Design review of a minibinder against an HPF/RaiA family protein

Target, an HPF/RaiA family ribosome-associated protein from Bacteroidota (possibly a single domain): MKIQFNTDNNIKGSEKFREPLITMLSEELSRFSDKISRLEVFLTDETGKKNGQMDKRCVLEARIAGRQPVAVKSKADTIHKAVDVAVDKLKNSLTTKLDRRKNHVKKSES

Starting binder, 74 residues: SPAFYLFKLIDEFAELAKNQGKSRAVFALRYFREKLAEKYGGNFSKEDVVWFAKFMGGFSEEEVEKILKKVESQ

Predicted starting complex, target first:
């Protein structure tokens, strides 16, 4: 699984910290790593300096071989929360889409 | 050394994140600390560490200031 970070210019210093962020995301999505060819991460901080406003945004887009991409988004008052919410949304969506394959196989068993 | 100070800062921020139940922040901060110990004394400043801690942990300025004072008094 390749992970690509796309951050706007309001998130200063994010380049230095891509490796810890990529590693965290790889760990969180490890059970899907053989299904996801690429994960694109978009982080936006409209002010770059505020806490307590819903001005932080995270978008995660997972590209899955042979299927439509899965994209989720979140807004929060901190980047920490925006990322947490988006990761949870993505895991839920990926579980649902992968379970459809299992349901197809089970339908043919009788 | 500047690296030792940065390690203490990261450890204090990771402990704060742990106490607040922010497991993803704990993981990222501890991984960053590992890379700092492994590769770099010179590529990261105090300001970089504080920025990353706030980014991952969502800490207030008051929380950051308390940790800075604690580490600088040691």
């Amino acid at each position: 699984m390749k992970i690509q970070f796309n951050t706007d210019n309001n998130i200063k210093g994010s380049e230095k910290f891509r490796e810890p962020l990529i590693t965290m995301l790889s760990e969180e999505l490890s059970r899907f790593s053989d299904k996801i060819s690429r994960l694109e991460v978009f982080l936006t901080d409209e002010t770059g300096k505020k806490n307590g406003q819903m001005d932080k945004r995270c978008v995660l887009e997972a590209r899955i071989a042979g299927r439509q991409p899965v994209a989720v988004k979140s807004k929060a008052d901190t980047i920490h929360k925006a990322v947490d919410v988006a990761v949870d949304k993505l895991k839920n969506s990926l579980t649902t889409k992968l379970d459809r394959r299992k349901n197809h196989v089970k339908k043919s068993e009788s | 050394s500047p690296a030792f100070y940065l390690f203490k800062l990261i450890d204090e921020f990771a402990e704060l994140a742990k106490n607040q139940g922010k497991s993803r922040a704990v993981f990222a901060l501890r991984y960053f600390r590992e890379k700092l110990a492994e590769k770099y004394g010179g590529n990261f400043s105090k300001e970089d560490v504080v920025w990353f801690a706030k980014f991952m942990g969502g800490f207030s300025e008051e929380e950051v200031e308390k940790i800075l004072k604690k580490v600088e008094s040691q």

The site spans two helical stretches of the target and a neighboring loop. Target Phe17, Pro20, Leu21, Met24 and Ile79 offer nonpolar surface, flanked by Lys16, His80 and the acidic Glu28, Asp84 and Asp88. The binder meets them mainly through its second and third helices. All structures and outcomes here are computed, not measured.

The first variant is K22F/R24M. Binder Lys22, in a loop, rests against target His80, while Arg24, in the second helix, forms salt bridges with target Glu28, Asp84 and Asp88. With these substitutions, the binder is expected to bind far less tightly. No reliable pose emerges, and the starting design stays. Removing a positive charge from among the carboxylates is a plausible cause, though the two substitutions cannot be separated.

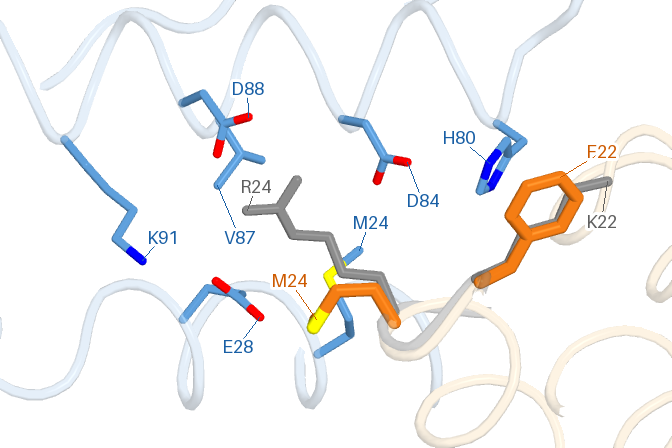
K22F/R24M laid onto the earlier pose near target Glu28, His80, Asp84 and Asp88, with old side chains gray, new ones orange and target residues blue. In every panel, a dashed line is a polar contact in that particular model; a bond that most other predictions lack is treated as absent in the text.

K35F/F55A replaces Lys35, which touches target Glu19 from the second helix, and Phe55, which contacts target Ile11, Leu21, Leu43 and Ile79 from the third. Of the starting design and this variant, the better predicted binder is the variant, and both substitutions carry forward. Phe35 lies across target Lys16, Glu19 and Pro20, while Ala55 keeps the Ile79 contact and a backbone hydrogen bond to target His80. Broader packing at 35, less bulk at 55, or both may be responsible.

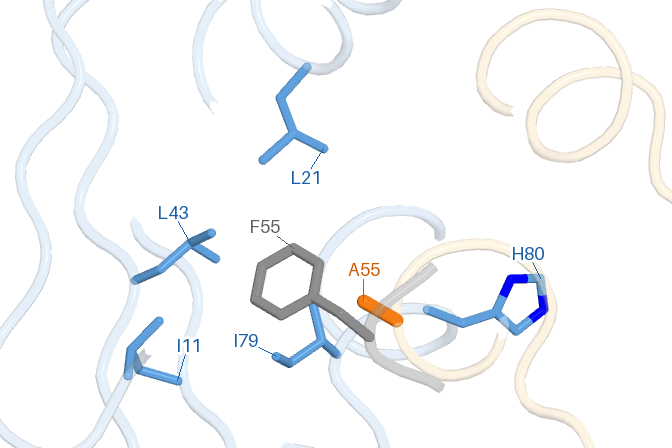
F55A with target Ile11, Leu21, Leu43, Ile79 and His80.

K22T/E47T alters the loop lysine beside target His80 and a third-helix glutamate that only grazes target Lys12. The change is predicted to hurt binding badly and is dropped. The complex cannot be modelled with confidence. Lys22 has the firmer contact and so is the likelier cause, but this is not isolated.

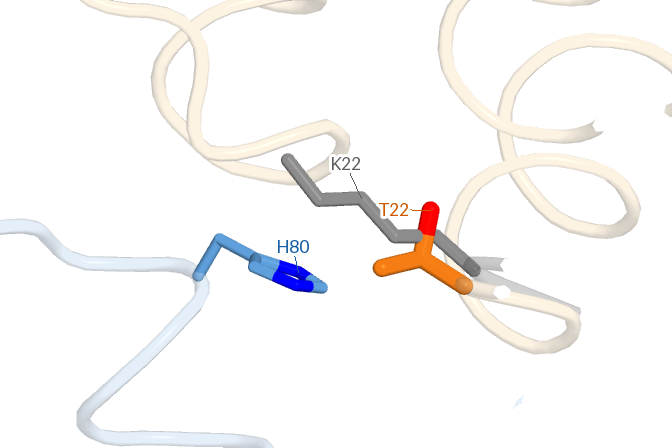
K22T with target His80.

F27N/F35I/A55K changes Phe27, in the second helix against target Thr23, Met24 and Glu27, along with Phe35 over target Pro20 and Ala55 beside target Ile79. Given these substitutions, binding is expected to be greatly diminished, and none is kept. No dependable pose is found. Losing two aromatic rings while placing a charge beside an isoleucine may cost too much nonpolar packing.

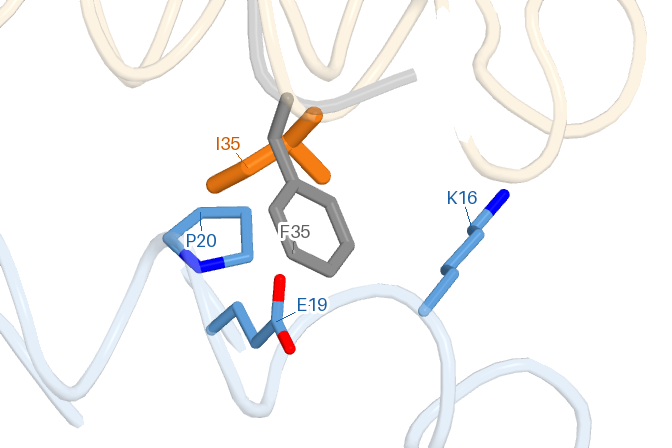
F35I with target Lys16, Glu19 and Pro20.

F27L/D48E/A55M again replaces Phe27 and Ala55, together with third-helix Asp48, which pairs with target Lys16 and touches Phe17. In the prediction, this combination strengthens binding, and it becomes the best design so far. Leu27 still contacts target Met24 and Glu27, and Glu48 and Met55 keep their predecessors' partners. Binder Arg24 regains contact with Met24 and a hydrogen bond to the target Asp84 backbone, and binder Tyr31 reaches Met24. The second helix may sit better, but no single substitution can take the credit.

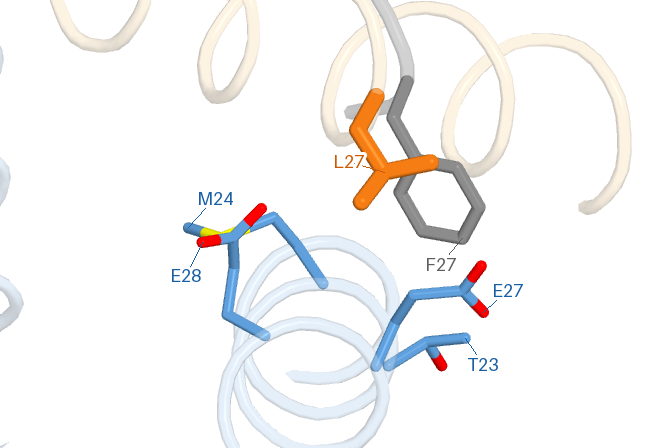
F27L with target Thr23, Met24, Glu27 and Glu28.

R24K exchanges the arginine that bridges target Glu28, Asp84 and Asp88, and lies against Met24 and Val87, for another cation. For this variant, the predicted strength of binding shrinks sharply, so Arg24 stays. Lysine yields no trustworthy pose. Charge alone seems insufficient, probably because arginine's flat guanidinium group can hydrogen-bond to several acceptors in an arrangement lysine cannot reproduce.

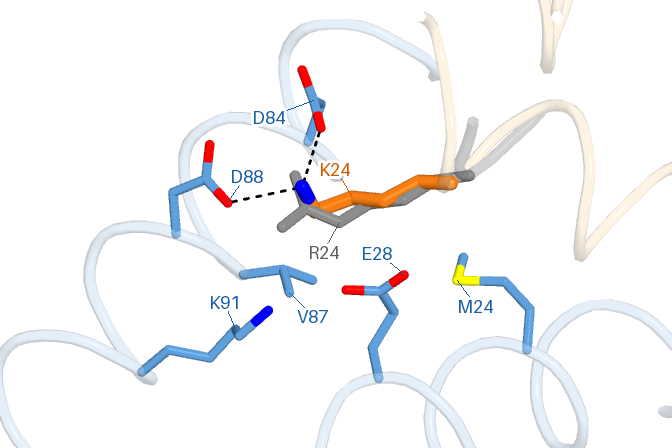
R24K with target Met24, Glu28, Asp84, Val87, Asp88 and Lys91.

L27K replaces the leucine lying against target Met24 and Glu27. With it, the binder is expected to bind far more tightly, and Lys27 is adopted. The lysine keeps both contacts and adds a salt bridge to target Glu28, suggesting that its carbon chain does the leucine's job while its amine suits the acidic surroundings. Elsewhere, binder Phe35 and Leu36 gain contact with target Lys16, and binder Lys39 loses a salt bridge to target Glu19.

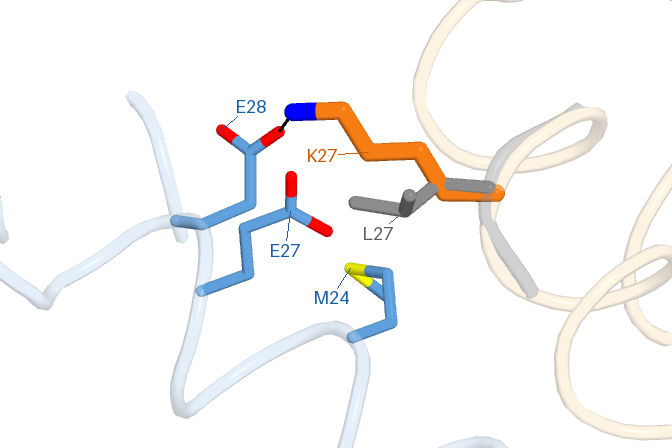
L27K with target Met24, Glu27 and Glu28.

E48D shortens the acid that pairs with target Lys16 and rests on Lys16 and Phe17. Between the best design so far and this variant, neither is predicted to be the clearly better binder, and Glu48 remains. Aspartate preserves the salt bridge and the Phe17 contact, so either length appears to serve.

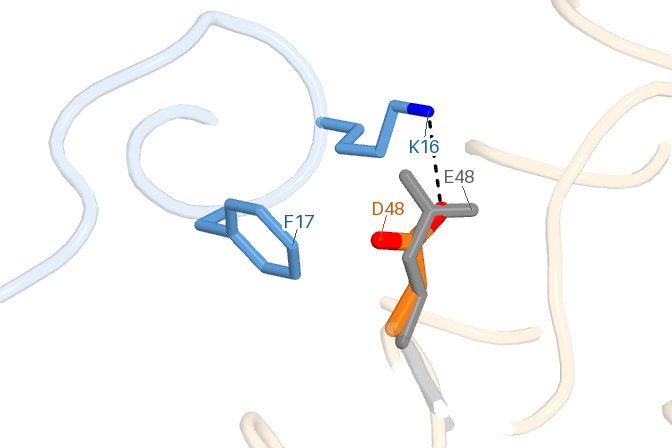
E48D with target Lys16 and Phe17.

M56I/G57L affects neighbors in the third helix. Met56 touches target Leu21 and hydrogen-bonds through its backbone to His80, which Gly57 just brushes. The change is computed to hurt binding severely and is set aside. No credible pose results. A branched side chain at 56 or added bulk at 57 might obstruct the backbone's approach to His80.

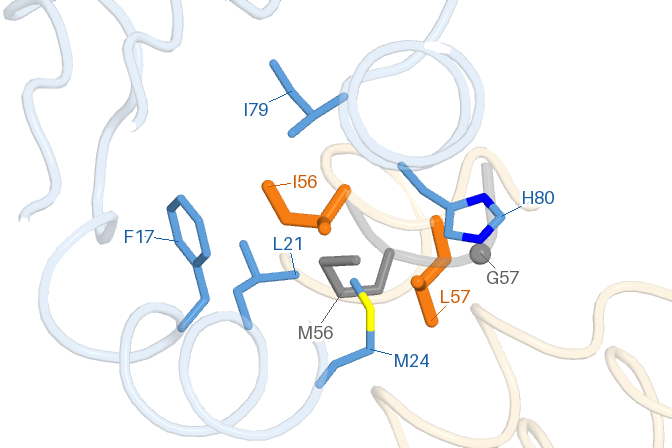
M56I/G57L with target Phe17, Leu21, Met24, Ile79 and His80.

F32Y/W51D/F52I changes three binder aromatics around target Phe17. Phe32 and Phe52 also touch target Pro20, and Trp51 reaches the target loop at Ile11 and Lys12. Given these substitutions, expected binding is about unaltered, and they are not taken up. Asp51 makes no lasting contact, Tyr32 keeps Pro20, and Ile52 meets target Lys16 and Phe17. Binder Met55 and Met56 now touch Phe17 too, which may offset the lost packing.

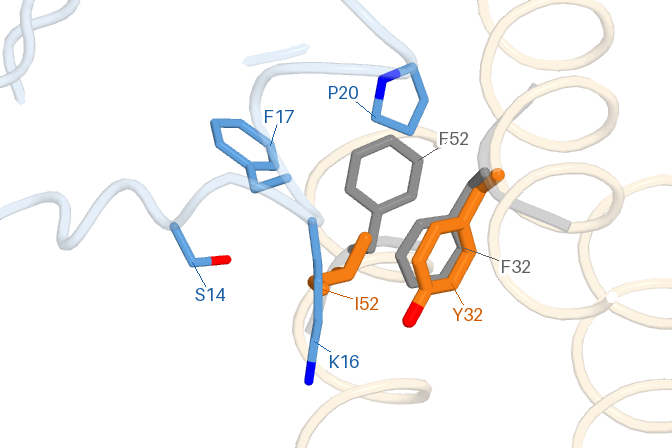
F32Y and F52I with target Ser14, Lys16, Phe17 and Pro20.

A25L enlarges a second-helix alanine that scarcely reaches target His80. This substitution greatly weakens modelled binding, so Ala25 is retained. Leucine does contact His80, but the binder shifts: its Lys22 leaves His80, and its Arg24 comes away from target Met24 and Val87. The extra bulk apparently displaces more useful contacts.

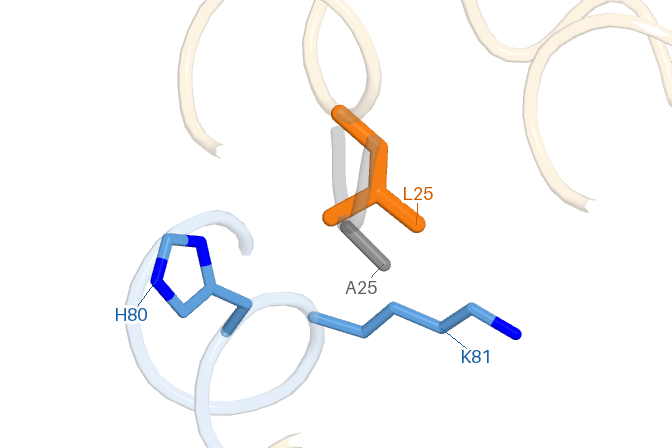
A25L with target His80 and Lys81, the old binder laid onto the new pose.

M55A trims the methionine that touches target Ile79 and shares a backbone hydrogen bond with His80. For this variant, the predicted strength of binding grows, making it the best design so far. Alanine has the same partners, so the contacts do not explain the gain. The result does suggest that the earlier F27L/D48E/A55M improvement came despite its methionine.

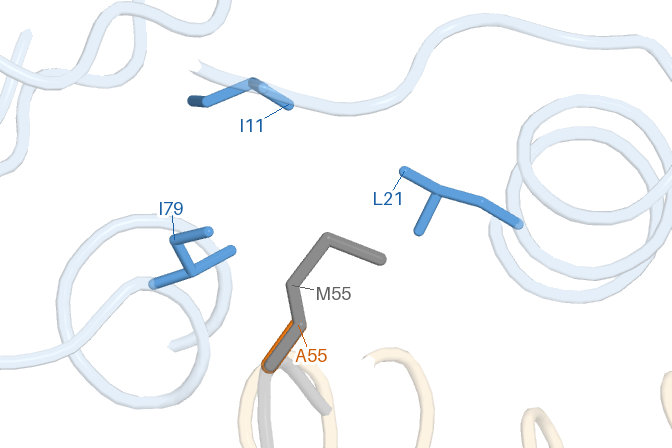
M55A with target Ile11, Leu21 and Ile79.

Y40K replaces a second-helix tyrosine that hydrogen-bonds to target Glu15 and lies against Lys16. With Y40K, the binder is expected to bind much less tightly, and Tyr40 stays. Lys40 finds no steady partner, and binder Phe35 and Leu36 lose their contacts with Lys16, although binder Phe44 gains one. The tyrosine probably helps seat this part of the helix.

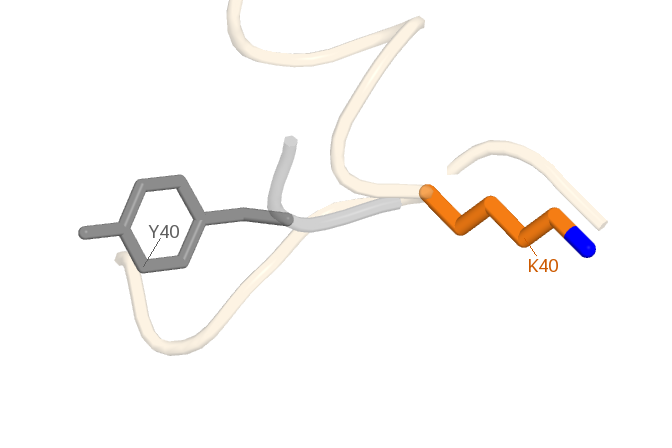
Y40K, the old binder laid onto the new pose, with no target residue near enough to draw.

E48P puts proline in place of the glutamate that pairs with target Lys16 and touches Phe17. Of the two designs, the better predicted binder is by far the existing one, which is kept. Pro48 still touches Phe17, but the salt bridge is gone, as are the contacts of binder Phe35 and Leu36 with Lys16. Both the missing charge and proline's constraint on the helix could contribute.

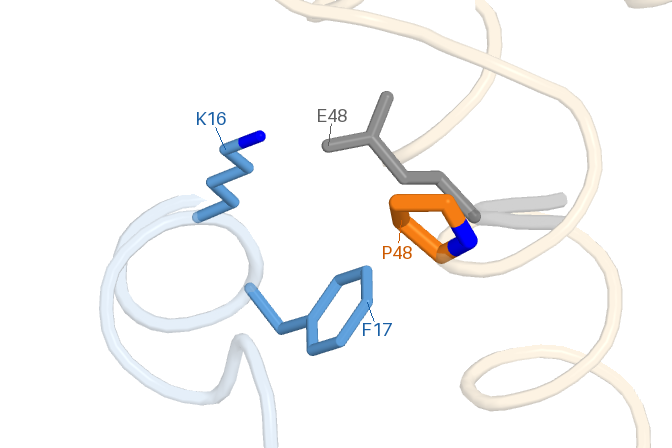
E48P with target Lys16 and Phe17.

A55Q lengthens the alanine beside target Ile79 into a polar side chain. The change is predicted to hurt binding greatly, and Ala55 remains. Gln55 keeps the backbone hydrogen bond to target His80 but loses the Ile79 contact. An amide likely suits this nonpolar spot less well than either alanine or methionine.

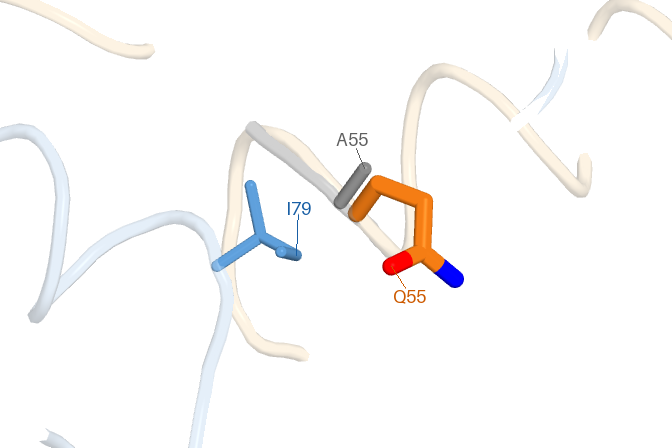
A55Q with target Ile79.

K22E/Y40D/M56L reverses the charge beside target His80, replaces the tyrosine at target Glu15 and Lys16, and swaps the methionine on target Leu21. Given these substitutions, binding is expected to be much diminished, and they are discarded. No convincing pose is obtained. An aspartate near Glu15 may be repelled, but any of the three could contribute.

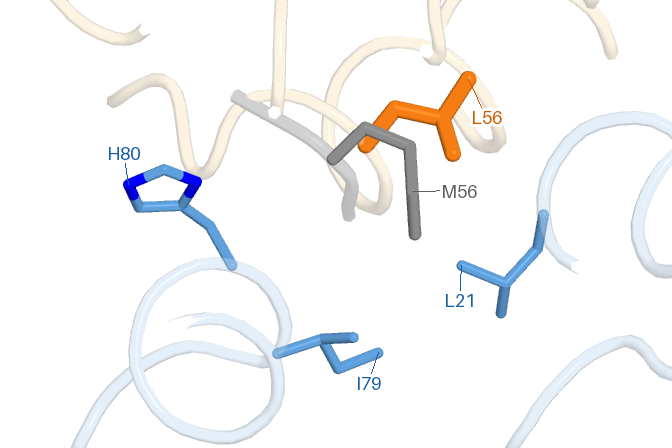
M56L laid onto the earlier pose, with target Leu21, Ile79 and His80.

The best design overall carries F27K/K35F/D48E/F55A and is predicted to bind far better than the start: SPAFYLFKLIDEFAELAKNQGKSRAVKALRYFREFLAEKYGGNFSKEEVVWFAKAMGGFSEEEVEKILKKVESQ

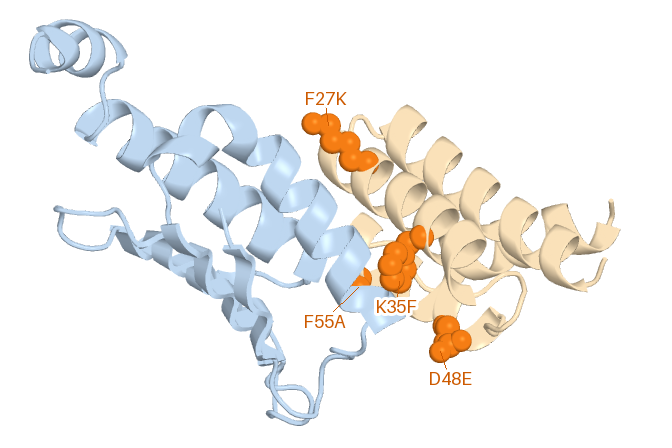
The whole final complex, with the target pale blue, the binder pale orange and the F27K/K35F/D48E/F55A side chains as orange spheres.

The predictions favor a binder that answers the target's acidic patch with arginine at position 24, where lysine does not substitute, and with lysine at 27. Near target Glu15 and Lys16, they favor tyrosine at 40 and either acid at 48. Position 55 does best with a small nonpolar residue, alanine, touching target Ile79 while its backbone bonds to His80. Binder Phe32, Phe35, Trp51, Phe52 and Met56 cover the nonpolar surface around target Phe17, Pro20 and Leu21, though 32, 51 and 52 tolerate one joint replacement and the value of Phe35 is never isolated.

The predictions disfavor bulk at 25, lysine at 40, proline at 48 and glutamine at 55. Binder Lys22, Met56 and Gly57 are prudent to keep, with the caveat that each is changed only alongside other substitutions.